Scientist: The target is a bacterial non-heme iron oxygenase ferredoxin subunit: MGEFVKVAKTSDIPAGTVKSFVVENEVIAIFNLNNNYYALKDQCSHMELPLSDGILEDDIIVCAYHGAEFDIKTGDVLCMPAVEPVESFEVKVEDEQIYVSID

The starting nanobody, numbered sequentially along its chain, is: QVQLVESGGGLVQPGGSLRLSCVASGFTGSFVVMNWFRQAPGKEREFVAGVDAETSSTYYADSVKGRFTVSRDDAKNTVYLQMNSLKPEDTGVYYCKRIDFEEGLILWGQGTQVTVSS

In silico complex, binder last:
Amino acid sequence: MGEFVKVAKTSDIPAGTVKSFVVENEVIAIFNLNNNYYALKDQCSHMELPLSDGILEDDIIVCAYHGAEFDIKTGDVLCMPAVEPVESFEVKVEDEQIYVSID
Amino acid sequence: QVQLVESGGGLVQPGGSLRLSCVASGFTGSFVVMNWFRQAPGKEREFVAGVDAETSSTYYADSVKGRFTVSRDDAKNTVYLQMNSLKPEDTGVYYCKRIDFEEGLILWGQGTQVTVSS
Repeated sequence: MGEFVKVAKTSDIPAGTVKSFVVENEVIAIFNLNNNYYALKDQCSHMELPLSDGILEDDIIVCAYHGAEFDIKTGDVLCMPAVEPVESFEVKVEDEQIYVSID
Repeated sequence: QVQLVESGGGLVQPGGSLRLSCVASGFTGSFVVMNWFRQAPGKEREFVAGVDAETSSTYYADSVKGRFTVSRDDAKNTVYLQMNSLKPEDTGVYYCKRIDFEEGLILWGQGTQVTVSS
């Protein structure tokens, strides 16, 4: 149903890292956790800073400066000062290519 | 070596109070963020309270607002958690977490047990 857009190769995102991509006027953070890929809007809900500039602690992304924490799989808030979740996107990997459904 | 050491836990009756301390020692920098988390047996850890060293803003989980107060003493490199009106659901191991964004480092303390039991 939602259109998948090619974003990156799996090699572009080493395990244990997060990278930022612009796709169709959206800024998307893509996470690699043990070769499983997850996508969130690259914007912390607290201060609108890029999540990709934070610290990735396993399946938790820690937002820069104020330390808000989000689950990378769901975008759910795990730690104040954030109170709103971050939008998550569906990810598909085929033939070492990463696709994201923005809608 | 850099360490975070929590203390002040114990056994207390419902309605009682405890004051936890988290002392940073070793290769200390300025605080960036210092958070308290807790974990009951068999459950995931959860955020409790935190203080932003730069802005001095404090934050609290809804379950503890009005009952807990976080504060800091920069001269002692220590963050405190004053816990009042304690409830059995506050039982757990309390951890402090320090986040250093300049170094990209996260440190956890060893934890201190808080047991609220009638």

Colleague: All structures and binding outcomes here come from computation rather than measurement.

Scientist: What does Gly104Arg, in the binder's CDR3, do?

Colleague: Predicted affinity is higher, and this mutant becomes the working design. Glycine only grazes the target's Ile55. Arginine rests against it and hydrogen-bonds to the target backbone at Asp53 and Gly54, so its length and polar tip probably both help.

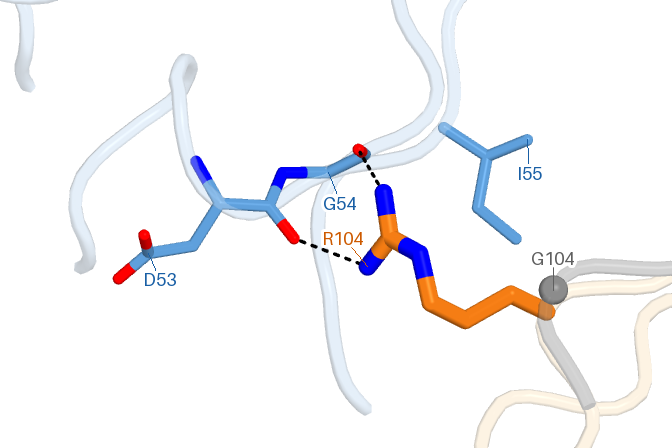
Gly104Arg beside target Asp53, Gly54 and Ile55, with the old side chain gray, the new one orange and target residues blue. Only one of the repeated predictions is pictured each time, with dashes for its possible hydrogen bonds; the description keeps to bonds found in a majority of the models.

Scientist: And Phe101Ser, in the same loop?

Colleague: The modelled interface deteriorates sharply. Phenylalanine covers the target loop from Ala64 to Gly67, whereas the serine mutant cannot be placed reliably. A small polar group seems a poor replacement for that nonpolar cover.

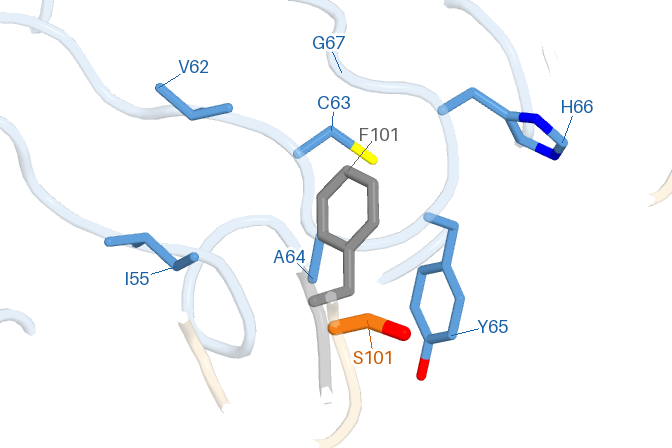
Phe101Ser with target Ile55 and Val62 through Gly67.

Scientist: What about Tyr59Trp in CDR2 together with Phe101Leu?

Colleague: Predicted affinity is lower, so neither is kept. The binder's Tyr59 lies against target Met80 and Pro81, so the pair alters separate contact patches at once. No dependable pose emerges, and the blame cannot be divided.

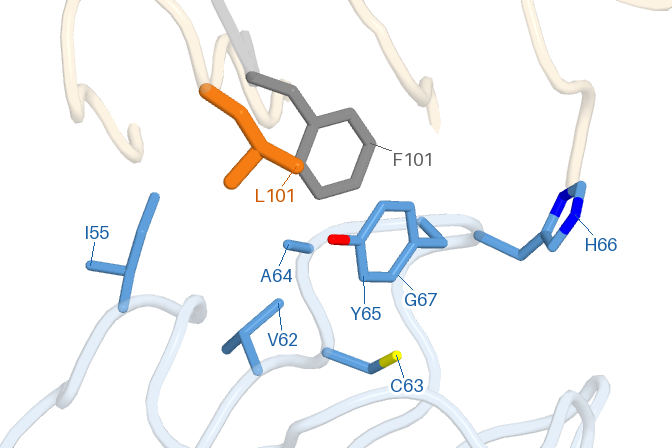
Phe101Leu with target Ile55 and Val62 through Gly67.

Scientist: How does Phe101Ile fare?

Colleague: The modelled interface deteriorates. Isoleucine still meets the target's Ala64 and Tyr65 but loses His66 and Gly67. Being nonpolar is apparently insufficient, and branching close to the backbone may be an awkward shape here.

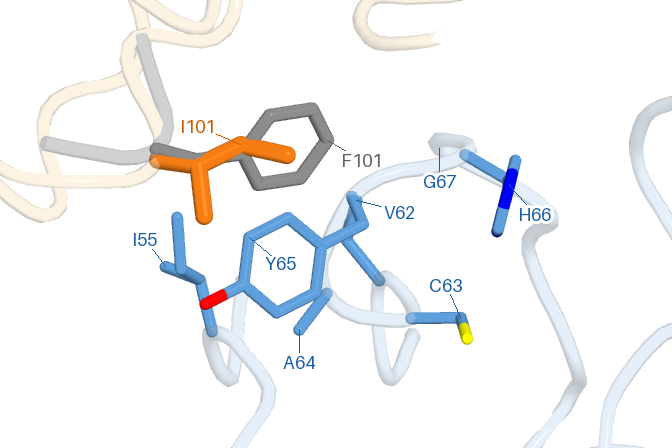
Phe101Ile with target Ile55 and Val62 through Gly67.

Scientist: Suppose CDR3 takes both Ile99Lys and Asp100Asn.

Colleague: The modelled interface improves, and both join the working design. Lysine keeps isoleucine's contact with target Val62, adding a hydrogen bond to the backbone of Gly67 and packing and a salt bridge with Glu69. Binder residue 100 only brushes target Ile55 before and after, and binder Ile106 loses contact with target Glu57. Lysine's new bonds are a plausible cause, though this mutant does not separate the substitutions.

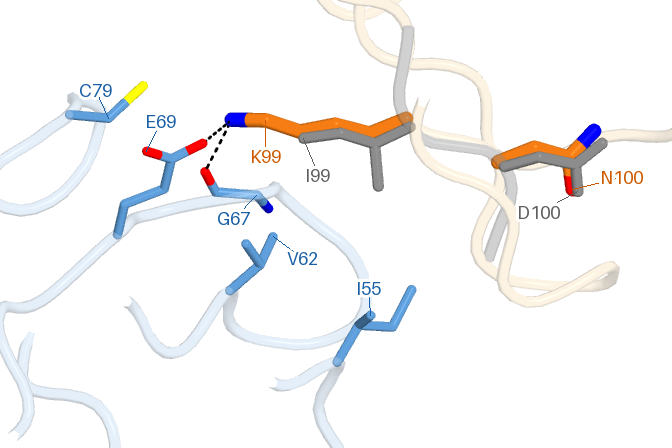
Ile99Lys and Asp100Asn with target Ile55, Val62, Gly67, Glu69 and Cys79.

Scientist: What comes of Asp52Asn in CDR2 plus Arg104Asn?

Colleague: Much lower predicted affinity. In the working design, Asp52 hydrogen-bonds to target His66, and Arg104 to the target backbone at Asp53 and Gly54. The mutant has no trustworthy placement, which could reflect losing the aspartate's charge, the arginine's reach, or both.

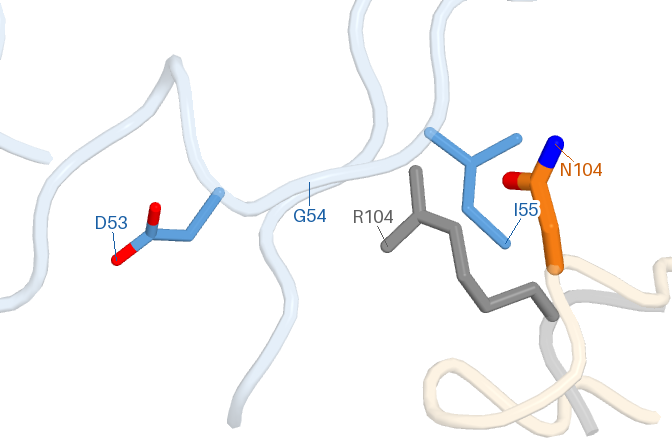
Arg104Asn with target Asp53, Gly54 and Ile55.

Scientist: And Phe101Leu by itself?

Colleague: Predicted affinity is higher, so leucine is carried forward. In this background phenylalanine touches target Ile55, Val62 and Ala64 through Gly67. Leucine retains only Ala64, His66 and Gly67, suggesting that fit matters more than breadth of contact. Its earlier appearance included Tyr59Trp and preceded the changes at binder positions 99 and 100, and either difference could explain the contrast.

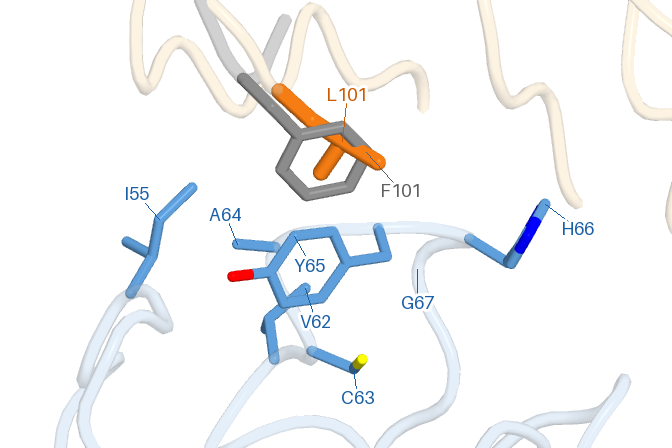
Phe101Leu with target Ile55 and Val62 through Gly67.

Scientist: What happens with Ile106Arg, further along CDR3?

Colleague: The modelled interface deteriorates badly. Isoleucine sits against the target's Ile55, Glu57 and Val62, and with arginine no convincing pose remains. Although the glutamate might attract a positive charge, the nonpolar residues beside it probably favor a compact hydrocarbon.

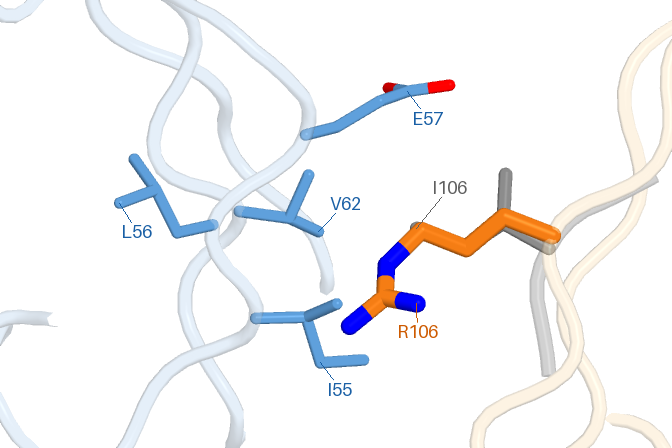
Ile106Arg laid onto the earlier design's pose, with target Ile55, Leu56, Glu57 and Val62.

Scientist: How about Val32Asn in CDR1 with Tyr59Trp?

Colleague: Predicted affinity is about the same, and the working design stays as it is. Binder residue 32 makes no lasting target contact in either form. Tryptophan lies against target Met80 and Pro81 as tyrosine does, so that patch appears to accept either aromatic ring.

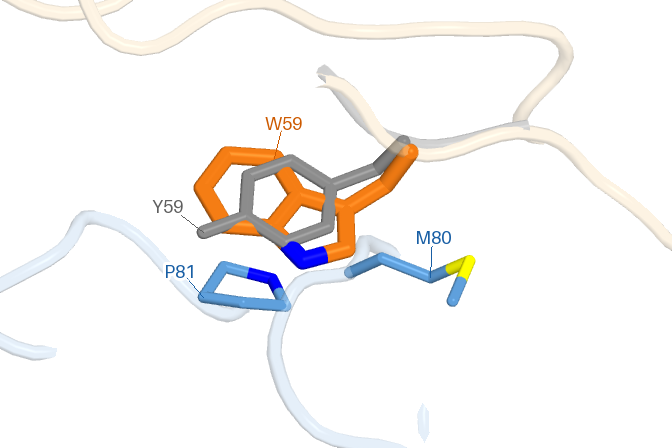
Tyr59Trp with target Met80 and Pro81.

Scientist: What does Arg104Phe give?

Colleague: Far lower predicted affinity, with no reliable pose. A phenyl ring could in principle lean on target Ile55, but it cannot donate arginine's hydrogen bonds to the backbone of Asp53 and Gly54. Bulk alone seems inadequate.

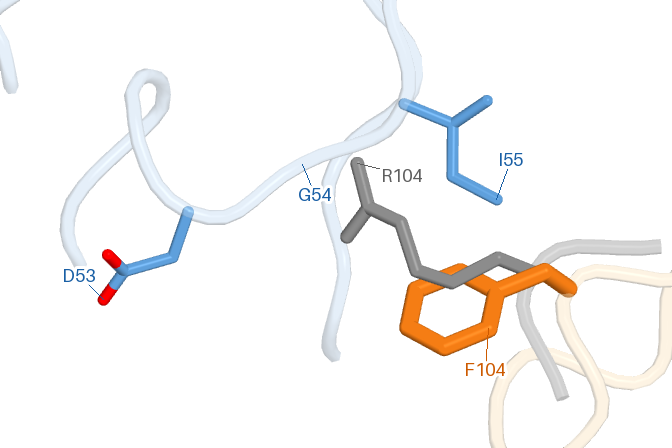
Arg104Phe with target Asp53, Gly54 and Ile55.

Scientist: And Lys97Asn, at the base of CDR3?

Colleague: The modelled interface deteriorates greatly. Lysine forms salt bridges with target Glu57 and Glu69, while the shorter, neutral asparagine holds no stable contact. The binder's framework Trp108 also loses its hydrogen bond to Glu57, so the lysine may steady its surroundings as well as pair charges.

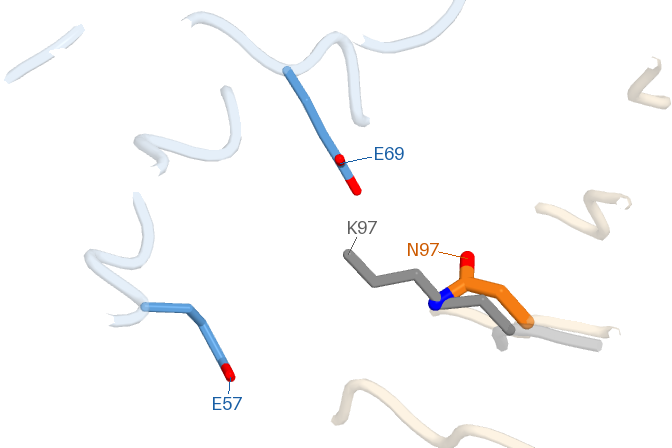
Lys97Asn with target Glu57 and Glu69.

Scientist: What is the effect of Val32His?

Colleague: Predicted affinity is essentially unchanged, and valine stays. Neither side chain engages the target consistently, which suggests this CDR1 position lies outside the interface.

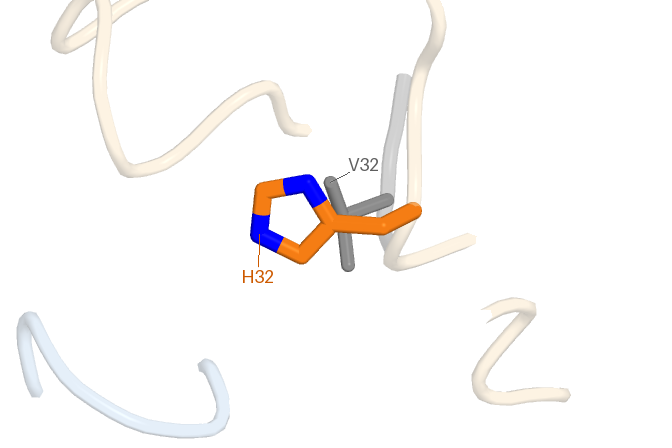
Val32His, with no target residue close enough to be drawn.

Scientist: What if Lys99Ile restores the original residue there?

Colleague: Predicted affinity is much lower, and the binder's placement becomes uncertain. Isoleucine can offer nonpolar contact to target Val62, but its side chain cannot bond to Gly67 or pair with Glu69. Because the binder's Asn100 remains, this mutant isolates Lys99 as important to the working design.

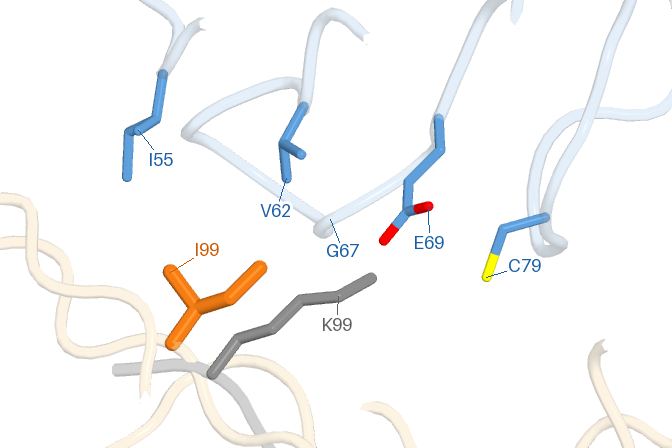
Lys99Ile with target Ile55, Val62, Gly67, Glu69 and Cys79.

Scientist: How does Tyr59Trp do alongside Glu102Gly in CDR3?

Colleague: The modelled interface deteriorates. Tryptophan preserves the contacts with target Met80 and Pro81, and binder residue 102 has no persistent contact either way, but binder Leu101 loses target Gly67. Glycine may loosen CDR3, although its effect is not isolated.

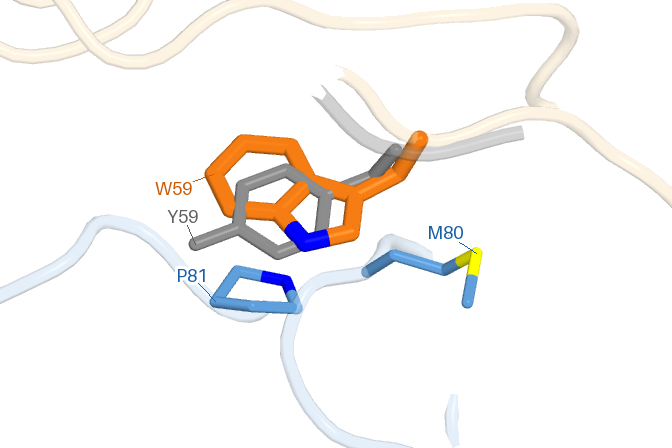
Tyr59Trp with target Met80 and Pro81.

Scientist: And Leu101Glu?

Colleague: Predicted affinity is far lower. Leucine nestles against target Ala64, His66 and Gly67, while the glutamate mutant finds no well-defined pose. Burying a negative charge there is probably costly, especially on an already acidic target surface.

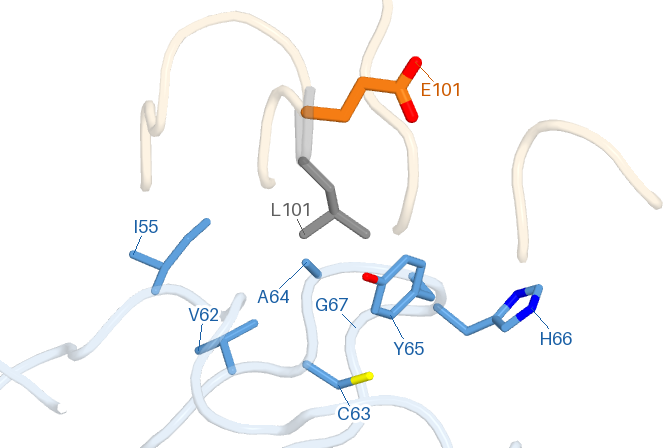
Leu101Glu laid onto the earlier design's pose, with target Ile55 and Val62 through Gly67.

Scientist: What about Val33Thr in CDR1?

Colleague: The modelled interface deteriorates. Valine skims target His66, whereas threonine meets target Met80. The binder's Asn35 and Leu101 gain contacts with target Cys79 and Tyr65 respectively, while its Lys99 loses target Val62. These mixed shifts do not clearly explain the result.

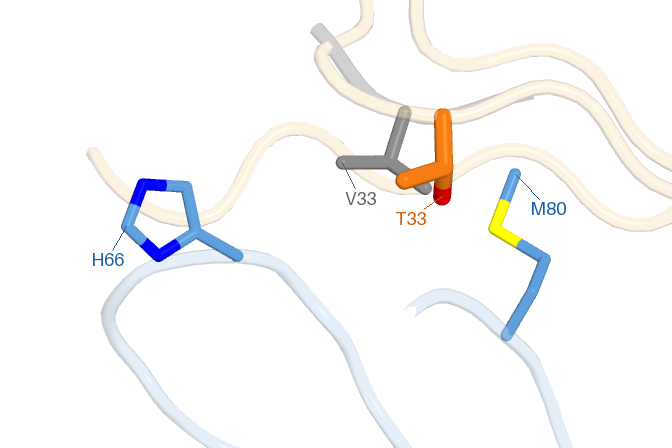
Val33Thr with target His66 and Met80.

Scientist: What does reverting with Arg104Gly do?

Colleague: Predicted affinity is much lower, so arginine stays. Glycine has no side chain to reach the target backbone at Asp53 and Gly54 or to cover Ile55, and the mutant lacks a credible pose. Those contacts appear to remain important after the other CDR3 changes.

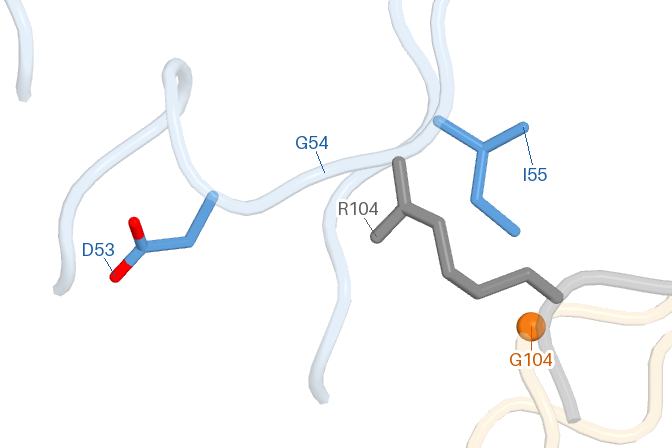
Arg104Gly with target Asp53, Gly54 and Ile55.

Scientist: Which design comes out best overall?

Colleague: The one carrying Ile99Lys, Asp100Asn, Phe101Leu and Gly104Arg. Its predicted affinity is far higher than the starting nanobody's, and its interface is modelled with moderate confidence. Its sequence is: QVQLVESGGGLVQPGGSLRLSCVASGFTGSFVVMNWFRQAPGKEREFVAGVDAETSSTYYADSVKGRFTVSRDDAKNTVYLQMNSLKPEDTGVYYCKRKNLEERLILWGQGTQVTVSS

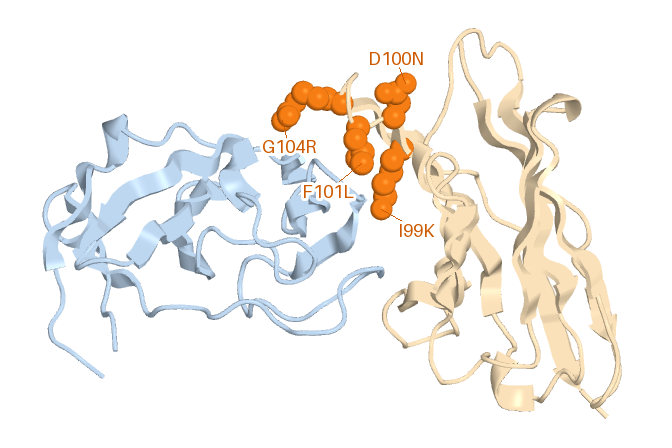
The whole final complex, with the target pale blue, the binder pale orange and side chains that differ from the start as orange spheres.

Scientist: So what does this target want from a binder?

Colleague: The predictions favor a CDR3 with long, positively charged side chains in particular places: Lys97 pairing with target Glu57 and Glu69, Lys99 reaching target Glu69 and the Gly67 backbone, and Arg104 bonding to the target backbone at Asp53 and Gly54. They also favor well-fitted nonpolar residues, with Leu101 on target Ala64, His66 and Gly67, and Ile106 against target Ile55, Glu57 and Val62.

Outside CDR3, the binder's aromatic Phe37, Phe47 and Tyr59 cover the target's Cys79 to Pro81, and its Trp108 bonds to target Glu57. Of these, only position 59 is varied, and tryptophan shows no advantage there. Binder position 32 appears tolerant.

The predictions disfavor replacing the basic residues at 97, 99 or 104 with neutral ones, or placing serine, glutamate or isoleucine at 101, arginine at 106 or threonine at 33. Even on this acidic target, positive charge seems useful only where it reaches a partner without disrupting nonpolar packing.